# Reading a Nanobody Interface: Tubulin-Specific Chaperone A

## The starting design and how it sits

The target is tubulin-specific chaperone A from Spirurina, possibly only one domain of it. This family of proteins helps tubulin fold.

Target sequence: MADAALLKEVNIKTGIVKRLVKELACYKKEAEKEESKLKSMKADPKADEYLVKKQAEVLQDTRQMIPNCTQRVVKALEDLKKVSFLELPS

The binder is a nanobody, numbered here sequentially along its chain rather than by an antibody scheme.

Starting binder sequence: QVQLQESGGGLVQAGGSLRLSCAASGSGLRVNLMGWYRQAPGKQRELVAAISKFGIPDYANSVKGRFTISRDNAANTVYLQMNSLKPEDTAVYYCNVEVILGRGLLEDYWGQGTQVTVSS

Co-folded model of the target and the binder:
Amino acid sequence: MADAALLKEVNIKTGIVKRLVKELACYKKEAEKEESKLKSMKADPKADEYLVKKQAEVLQDTRQMIPNCTQRVVKALEDLKKVSFLELPS
Amino acid sequence: QVQLQESGGGLVQAGGSLRLSCAASGSGLRVNLMGWYRQAPGKQRELVAAISKFGIPDYANSVKGRFTISRDNAANTVYLQMNSLKPEDTAVYYCNVEVILGRGLLEDYWGQGTQVTVSS
Repeated sequence: MADAALLKEVNIKTGIVKRLVKELACYKKEAEKEESKLKSMKADPKADEYLVKKQAEVLQDTRQMIPNCTQRVVKALEDLKKVSFLELPS
Repeated sequence: QVQLQESGGGLVQAGGSLRLSCAASGSGLRVNLMGWYRQAPGKQRELVAAISKFGIPDYANSVKGRFTISRDNAANTVYLQMNSLKPEDTAVYYCNVEVILGRGLLEDYWGQGTQVTVSS
């Protein structure tokens, strides 16, 4: 009973960690893409200044998700660690 | 203001299939995570499946291999294809979306729920 419940909890928390780690990597890649797009727009003398400003805002929004997602990864890892080590004293 | 429109529930015999849909709408809406939770009578609400804006899914073990989550980012719509349904899948299914508010902040929104009933 306790072993089965513990295994189920470990599996759930592992899934959360895996998803969040992938999500963090994806946000970093998305920010790189958005930054490259912005640089290309700034290099084009025909680029619309309004659209350049909007792209900069898109990049900023994506960058702001990275520290939030990082904090969620750290929290999920700590939660998994507690269950996996039977809440060993530190 | 975020509105969630759920559809696709109903009564089905064991072994059958259903497809749930949930469309999120709102001005300037940006959606991070979308998913489905379910609650059977006398039980706590539990995660069924979730999918990130990047297409990364997460499933409860009890539904892996039988259910498939997908989303259409342009339409802000999430789908749950439920195959090989069992009486144990009987529950109210709730759509959940994480809305991006800006500055890295997220807010959860929940649908009204749709009944799925699997008869033996």

Every structure and every outcome below is a model's prediction; none is a laboratory measurement.

The nanobody lies against helices of the target, and all three of its loops take part. In CDR1, binder Arg30 forms a salt bridge with target Asp61, Asn32 hydrogen-bonds to target Glu23 and Tyr27, and Leu33 packs on target Arg19. In CDR2, Lys53 and Phe54 cover target Tyr27, with Phe54 also reaching Glu23 and Cys26, while Ile56 and Asp58 sit over Arg19. In CDR3, Ile100 and Leu106 rest on target Met65, and the backbones of Arg103 and Gly104 hydrogen-bond to target Gln64 and Asn68.

This design is the first "current lead". Each variant is compared with the lead of its moment, and replaces it only if predicted to be better.

## CDR2 and CDR3 over Arg19, Tyr27 and Gln64

The first variant combines p.Ile56Phe in CDR2 with p.Arg103Ile in CDR3. In the current lead, Ile56 packs on target Arg19 and Lys22, and the backbone of Arg103 hydrogen-bonds to target Gln64. What is the expected binding outcome relative to the current lead?

Result: Likely impaired. The model gives no reliable placement for either new residue, so the contacts cannot explain the drop. Phenylalanine is bulkier than isoleucine and may fit less easily over Arg19 and Lys22, but the two changes came together and neither can be blamed alone. The lead stays.

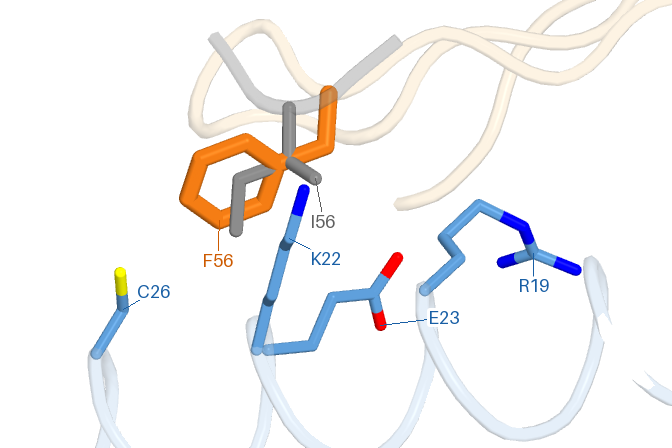
Close-up of p.Ile56Phe near target Arg19, Lys22, Glu23 and Cys26, with the old side chain gray, the new one orange and the target's residues blue. The close-ups each come from a single predicted structure, whose polar contacts are dashed; the description keeps to bonds found in a majority of the models.

The next variant stays in CDR2 and pairs p.Lys53Asp with p.Asp58Gln. Lys53 packs on target Tyr27; Asp58 packs on target Arg19 and forms a salt bridge with it. Is this variant a predicted improvement over the current lead?

Result: No, it is a large step backward by prediction. The new contacts are not resolved with any confidence. One plausible reason is charge: glutamine is neutral and cannot keep the salt bridge to Arg19. Lys53 changes too, however, so the loss cannot be divided between them. The lead stays.

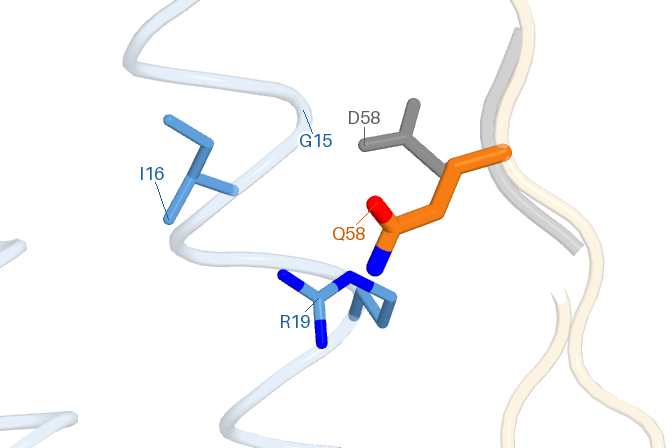
Close-up of p.Asp58Gln near target Gly15, Ile16 and Arg19, with the variant laid onto the earlier design's pose.

## CDR1 and the CDR3 glycine

Here p.Leu33Ile in CDR1 joins p.Gly104Val in CDR3. Leu33 packs on target Arg19, and the backbone of Gly104 hydrogen-bonds to target Asn68. Would these changes make a better binder?

Result: Probably not; the variant looks far worse in the model. No dependable pose shows where the new residues go. Valine brings a side chain to a position that had none, which may crowd the contact with Asn68. Leu33Ile is a milder swap, but its share of the loss is unknown. The lead stays.

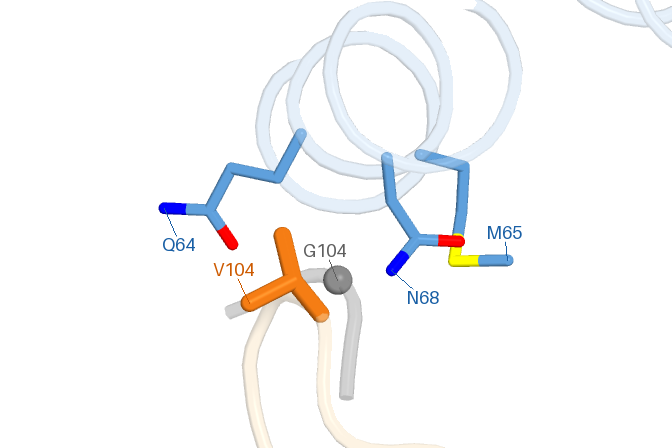
Close-up of p.Gly104Val near target Gln64, Met65 and Asn68, with the variant laid onto the earlier design's pose.

## The aromatic contact in CDR2, and its neighbors

A single change, p.Phe54Leu, now alters the CDR2 residue that packs on target Glu23, Cys26 and Tyr27. What happens to predicted binding?

Result: It likely goes down, and by a wide margin. The model cannot settle the position of Leu54. Leucine is still hydrophobic but lacks the aromatic ring, so the inference is that the ring's broad, flat surface matters against this patch. As the only change, it carries the whole predicted loss. The lead stays.

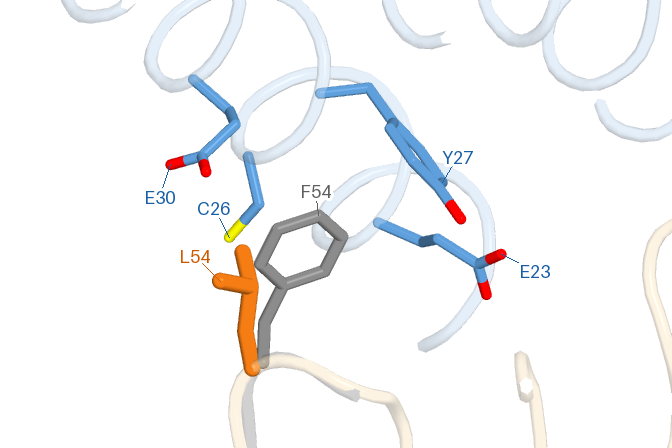
Close-up of p.Phe54Leu near target Glu23, Cys26, Tyr27 and Glu30, with the variant laid onto the earlier design's pose.

The following variant pairs p.Lys53Arg in CDR2 with p.Arg103Gly in CDR3. Lys53 packs on target Tyr27, and Arg103 offers its backbone to target Gln64. Does the variant gain or lose predicted affinity?

Result: It loses predicted affinity. Neither new contact can be read with confidence. Lys53Arg keeps the positive charge, while Arg103Gly removes a side chain and leaves a more flexible backbone, which may weaken the hold on Gln64. That remains a guess, because the changes were not separated. The lead stays.

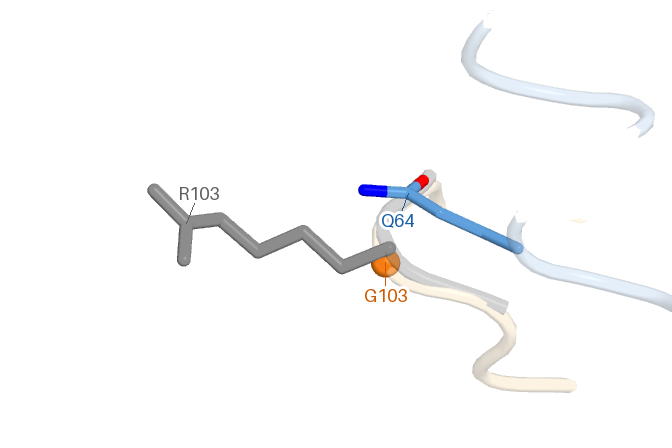
Close-up of p.Arg103Gly near target Gln64.

## The CDR3 glycine and a CDR2 serine

Now p.Gly104Gln stands alone. Gly104 has no side chain and hydrogen-bonds through its backbone to target Asn68. What outcome is expected relative to the current lead?

Result: Likely impaired. The new residue has no trustworthy pose. Glutamine could in principle form hydrogen bonds of its own, yet the prediction still falls, which suggests that a long side chain is hard to accommodate here. The lead stays.

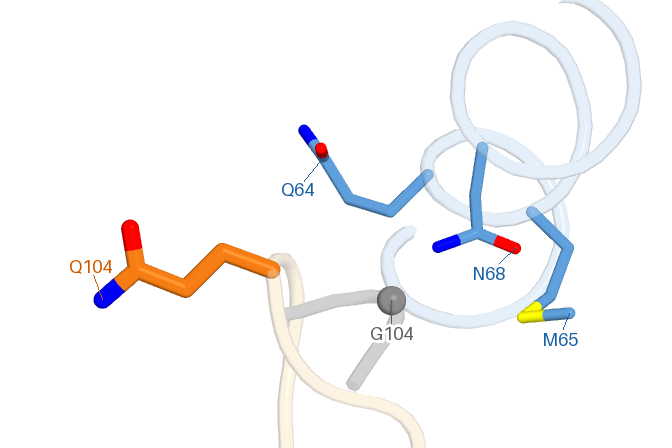
Close-up of p.Gly104Gln near target Gln64, Met65 and Asn68.

Next comes p.Ser52Ala in CDR2. Ser52 makes only a slight contact with target Glu23. Is this variant a predicted improvement over the current lead?

Result: No, it is predicted to be a large step backward. The pose is too uncertain to show what changes. Alanine lacks serine's polar hydroxyl, but so slight a contact does not account for so large a drop, and the cause stays open. The lead stays.

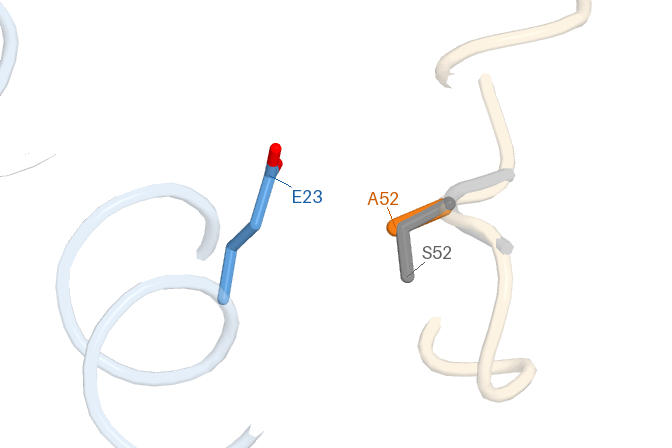
Close-up of p.Ser52Ala near target Glu23, with the variant laid onto the earlier design's pose.

## Phe54 and the edge of CDR2

The change p.Phe54Ala returns to the residue packed on target Glu23, Cys26 and Tyr27. Would it make the binder better?

Result: Probably not; it looks far worse in the model. Ala54 has no confident placement. Alanine removes nearly all of the side chain, so a likely reason is the loss of buried hydrophobic surface, in keeping with the leucine variant. The lead stays.

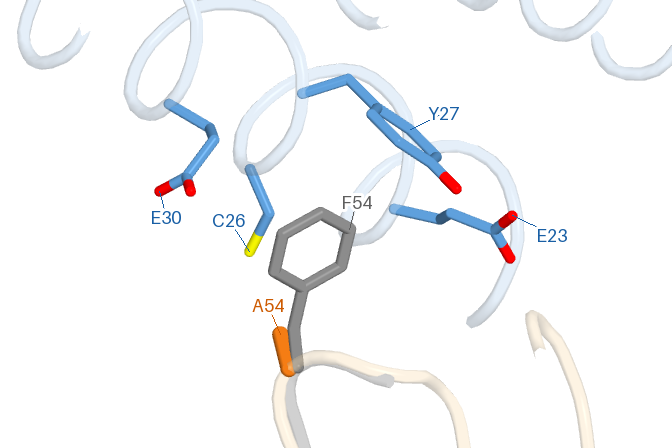
Close-up of p.Phe54Ala near target Glu23, Cys26, Tyr27 and Glu30, with the variant laid onto the earlier design's pose.

A few positions along, p.Pro57Glu changes a CDR2 residue that has no steady contact with the target. What happens to predicted binding?

Result: It likely goes up. Glu57 makes no steady contact either. Elsewhere, binder Leu106 now also packs on target Arg72, but how a change at position 57 would bring that about is not apparent from the contacts. The Glu57 variant becomes the current lead, and later variants carry this change.

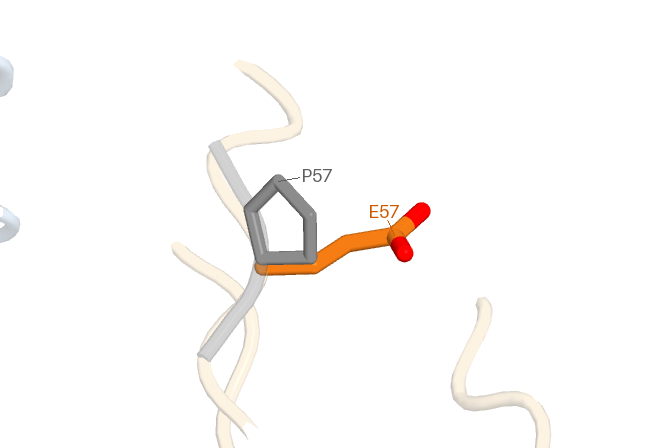
Close-up of p.Pro57Glu, with no target residue close enough to be drawn.

In this new lead, p.Phe54Leu is tried again. Phe54 now packs on target Glu30 as well as Glu23, Cys26 and Tyr27. Does the variant gain or lose predicted affinity?

Result: It loses predicted affinity, again by a wide margin. Leu54 still has no settled pose. The same swap fails by prediction in both backgrounds, which strengthens the inference that an aromatic ring is needed here. The Glu57 lead stays.

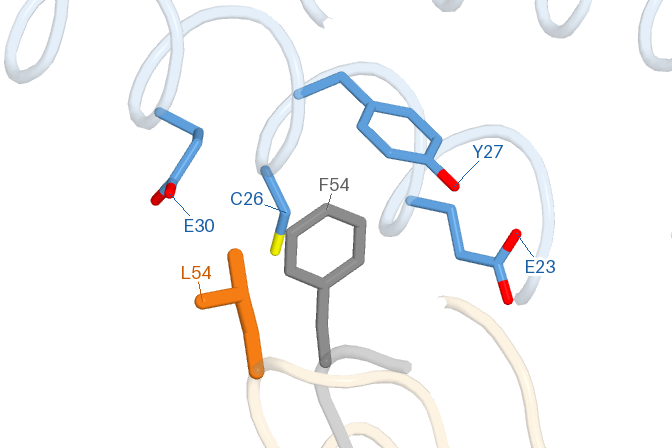
Close-up of p.Phe54Leu near target Glu23, Cys26, Tyr27 and Glu30.

## Position 58 and the tip of CDR3

This variant joins p.Asp58Leu in CDR2 with p.Arg103Lys in CDR3. Asp58 holds a salt bridge with target Arg19; the backbone of Arg103 hydrogen-bonds to target Gln64. What outcome is expected relative to the current lead?

Result: Likely improved. Leu58 gives up the salt bridge and packs instead on target Ile12, Gly15 and Ile16, while Lys103 keeps the backbone bond to Gln64. Binder Ile56 also packs on Arg19. A greasy side chain suits a greasy patch, which may be the reason, though the two changes are not isolated. Both join Glu57 in the new current lead.

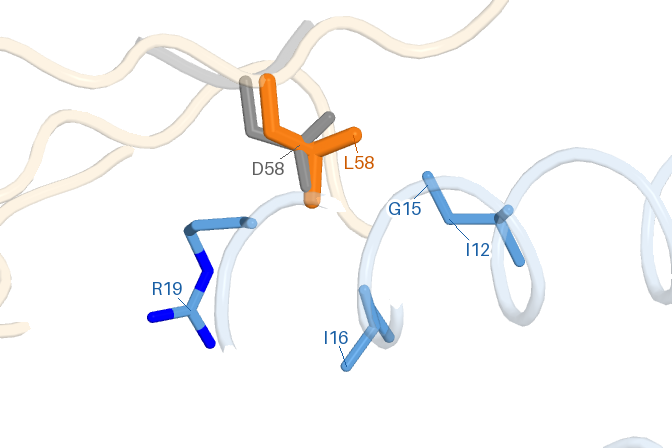
Close-up of p.Asp58Leu near target Ile12, Gly15, Ile16 and Arg19.

## CDR1 and CDR2 together, then CDR1 and CDR3

Consider p.Leu33Gly with p.Phe54Tyr. Leu33 packs on target Arg19, and Phe54 on target Glu23, Cys26 and Tyr27. Is the variant a predicted improvement over the current lead?

Result: No, it is a large step backward by prediction, with no reliable pose for either residue. Tyrosine keeps the ring, but glycine strips away the side chain that covered Arg19, a plausible source of loss. Whether Tyr54 alone would be tolerated is unknown. The lead stays.

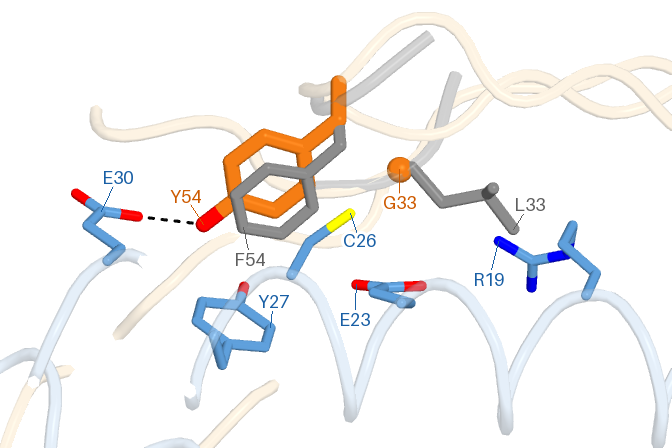
Close-up of p.Phe54Tyr and p.Leu33Gly near target Arg19, Glu23, Cys26, Tyr27 and Glu30.

Now p.Leu33Gly appears with p.Leu106Tyr. Leu33 packs on target Arg19; Leu106 packs on target Met65 and Arg72. Would these changes make a better binder?

Result: Probably not; the variant looks worse in the model. The binder settles in a different pose, where Gly33 only grazes target Tyr50 and Tyr106 has no steady contact. Losing two hydrophobic anchors at once may explain the shift, but their shares cannot be told apart. The lead stays.

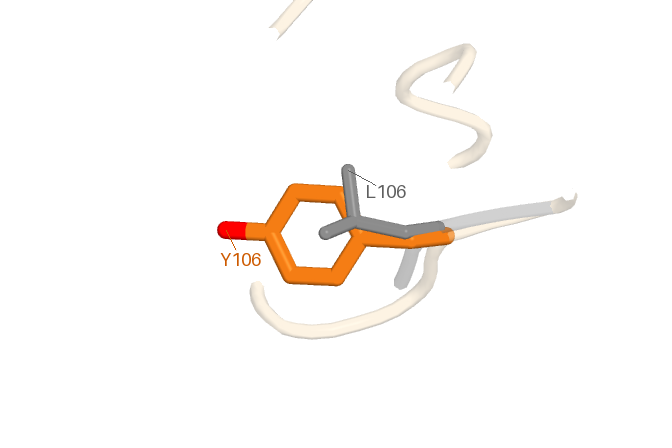
Close-up of p.Leu106Tyr, with the old binder laid onto the new pose and no target residue close enough to be drawn.

## CDR2 away from the target, and back to Arg19

The change p.Gly55Gln alters a CDR2 residue without steady target contact. What happens to predicted binding?

Result: It likely stays put. Gln55 makes no steady contact either, which fits a position that plays little direct part in the interface. The lead stays, and Gly55 with it.

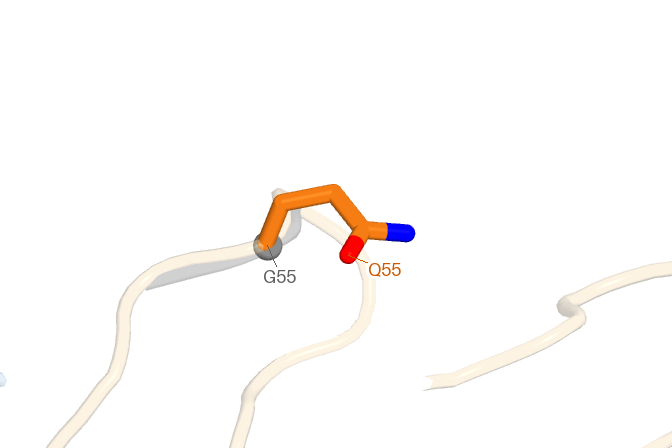
Close-up of p.Gly55Gln, with no target residue close enough to be drawn.

The change p.Leu33Gln comes alone. Leu33 packs on target Arg19. Does the variant gain or lose predicted affinity?

Result: It loses predicted affinity, by a wide margin. Gln33 hydrogen-bonds to Arg19, and binder Leu58 now packs on Arg19 too. Those gains evidently do not compensate in the model; the inference is that a hydrophobic side chain suits this spot better than a polar one. The lead stays.

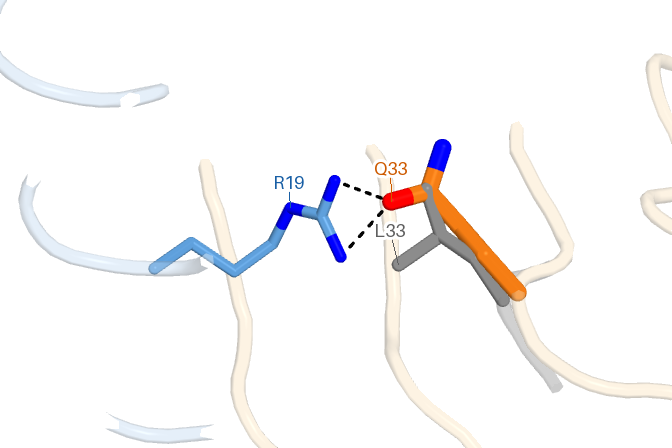
Close-up of p.Leu33Gln near target Arg19.

## The CDR3 glycine once more

Finally in this region, p.Gly104Leu replaces the glycine whose backbone hydrogen-bonds to target Asn68. What outcome is expected relative to the current lead?

Result: Likely impaired, and severely. Leu104 packs on Asn68 in place of the backbone bond. Ser52 gains packing on target Glu23, but Asn32 loses its hydrogen bond to Glu23 and Lys103 loses its backbone bond to Gln64. A bulky side chain probably disturbs the close fit of this loop. The lead stays.

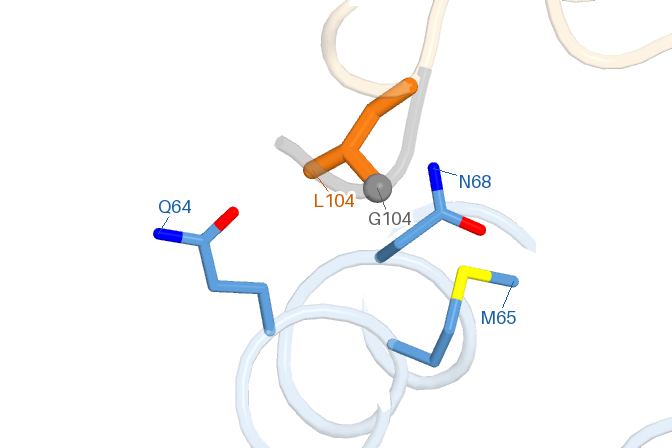
Close-up of p.Gly104Leu near target Gln64, Met65 and Asn68.

## The final design and what this target wants

The overall best is the lead carrying p.Pro57Glu, p.Asp58Leu and p.Arg103Lys. It is predicted to be far better than the starting design, with moderate confidence in its interface.

Final binder sequence: QVQLQESGGGLVQAGGSLRLSCAASGSGLRVNLMGWYRQAPGKQRELVAAISKFGIELYANSVKGRFTISRDNAANTVYLQMNSLKPEDTAVYYCNVEVILGKGLLEDYWGQGTQVTVSS

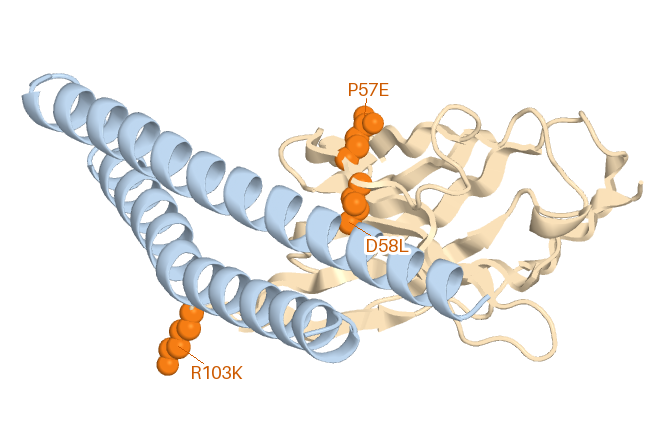
The whole final complex, with the target pale blue, the binder pale orange and the side chains that differ from the start shown as orange spheres.

The predictions favor a hydrophobic core framed by polar contacts. Phe54 is the clearest anchor: leucine and alanine both fail there in the model, so keep a large aromatic over target Glu23, Cys26 and Tyr27. Tyrosine was seen only beside another change and remains unsettled. Keep Leu33 over target Arg19; glutamine alone is predicted to be far worse, while isoleucine and glycine were tried only in pairs.

At position 58, leucine over target Ile12, Gly15 and Ile16 looks favorable, though it arrived with Lys103. Position 103 seems to matter mainly through its backbone bond to target Gln64. Leave position 104 as glycine: glutamine and leucine each lower predicted binding, and valine does no better in a pair. Keep Ser52 as well, even though its contacts do not say why.

Leu106 belongs over target Met65 and Arg72, with the caution that its replacement was tested only in a pair. Around this core, the model shows Arg30 paired with target Asp61, Asn32 bonded to Glu23 and Tyr27, and framework Glu46 paired with Lys8; none of these three was varied. Away from direct contact, Glu57 helps by prediction and position 55 tolerates change. Above all, avoid shrinking the aromatic at 54, placing a polar side chain at 33, or adding bulk at 104.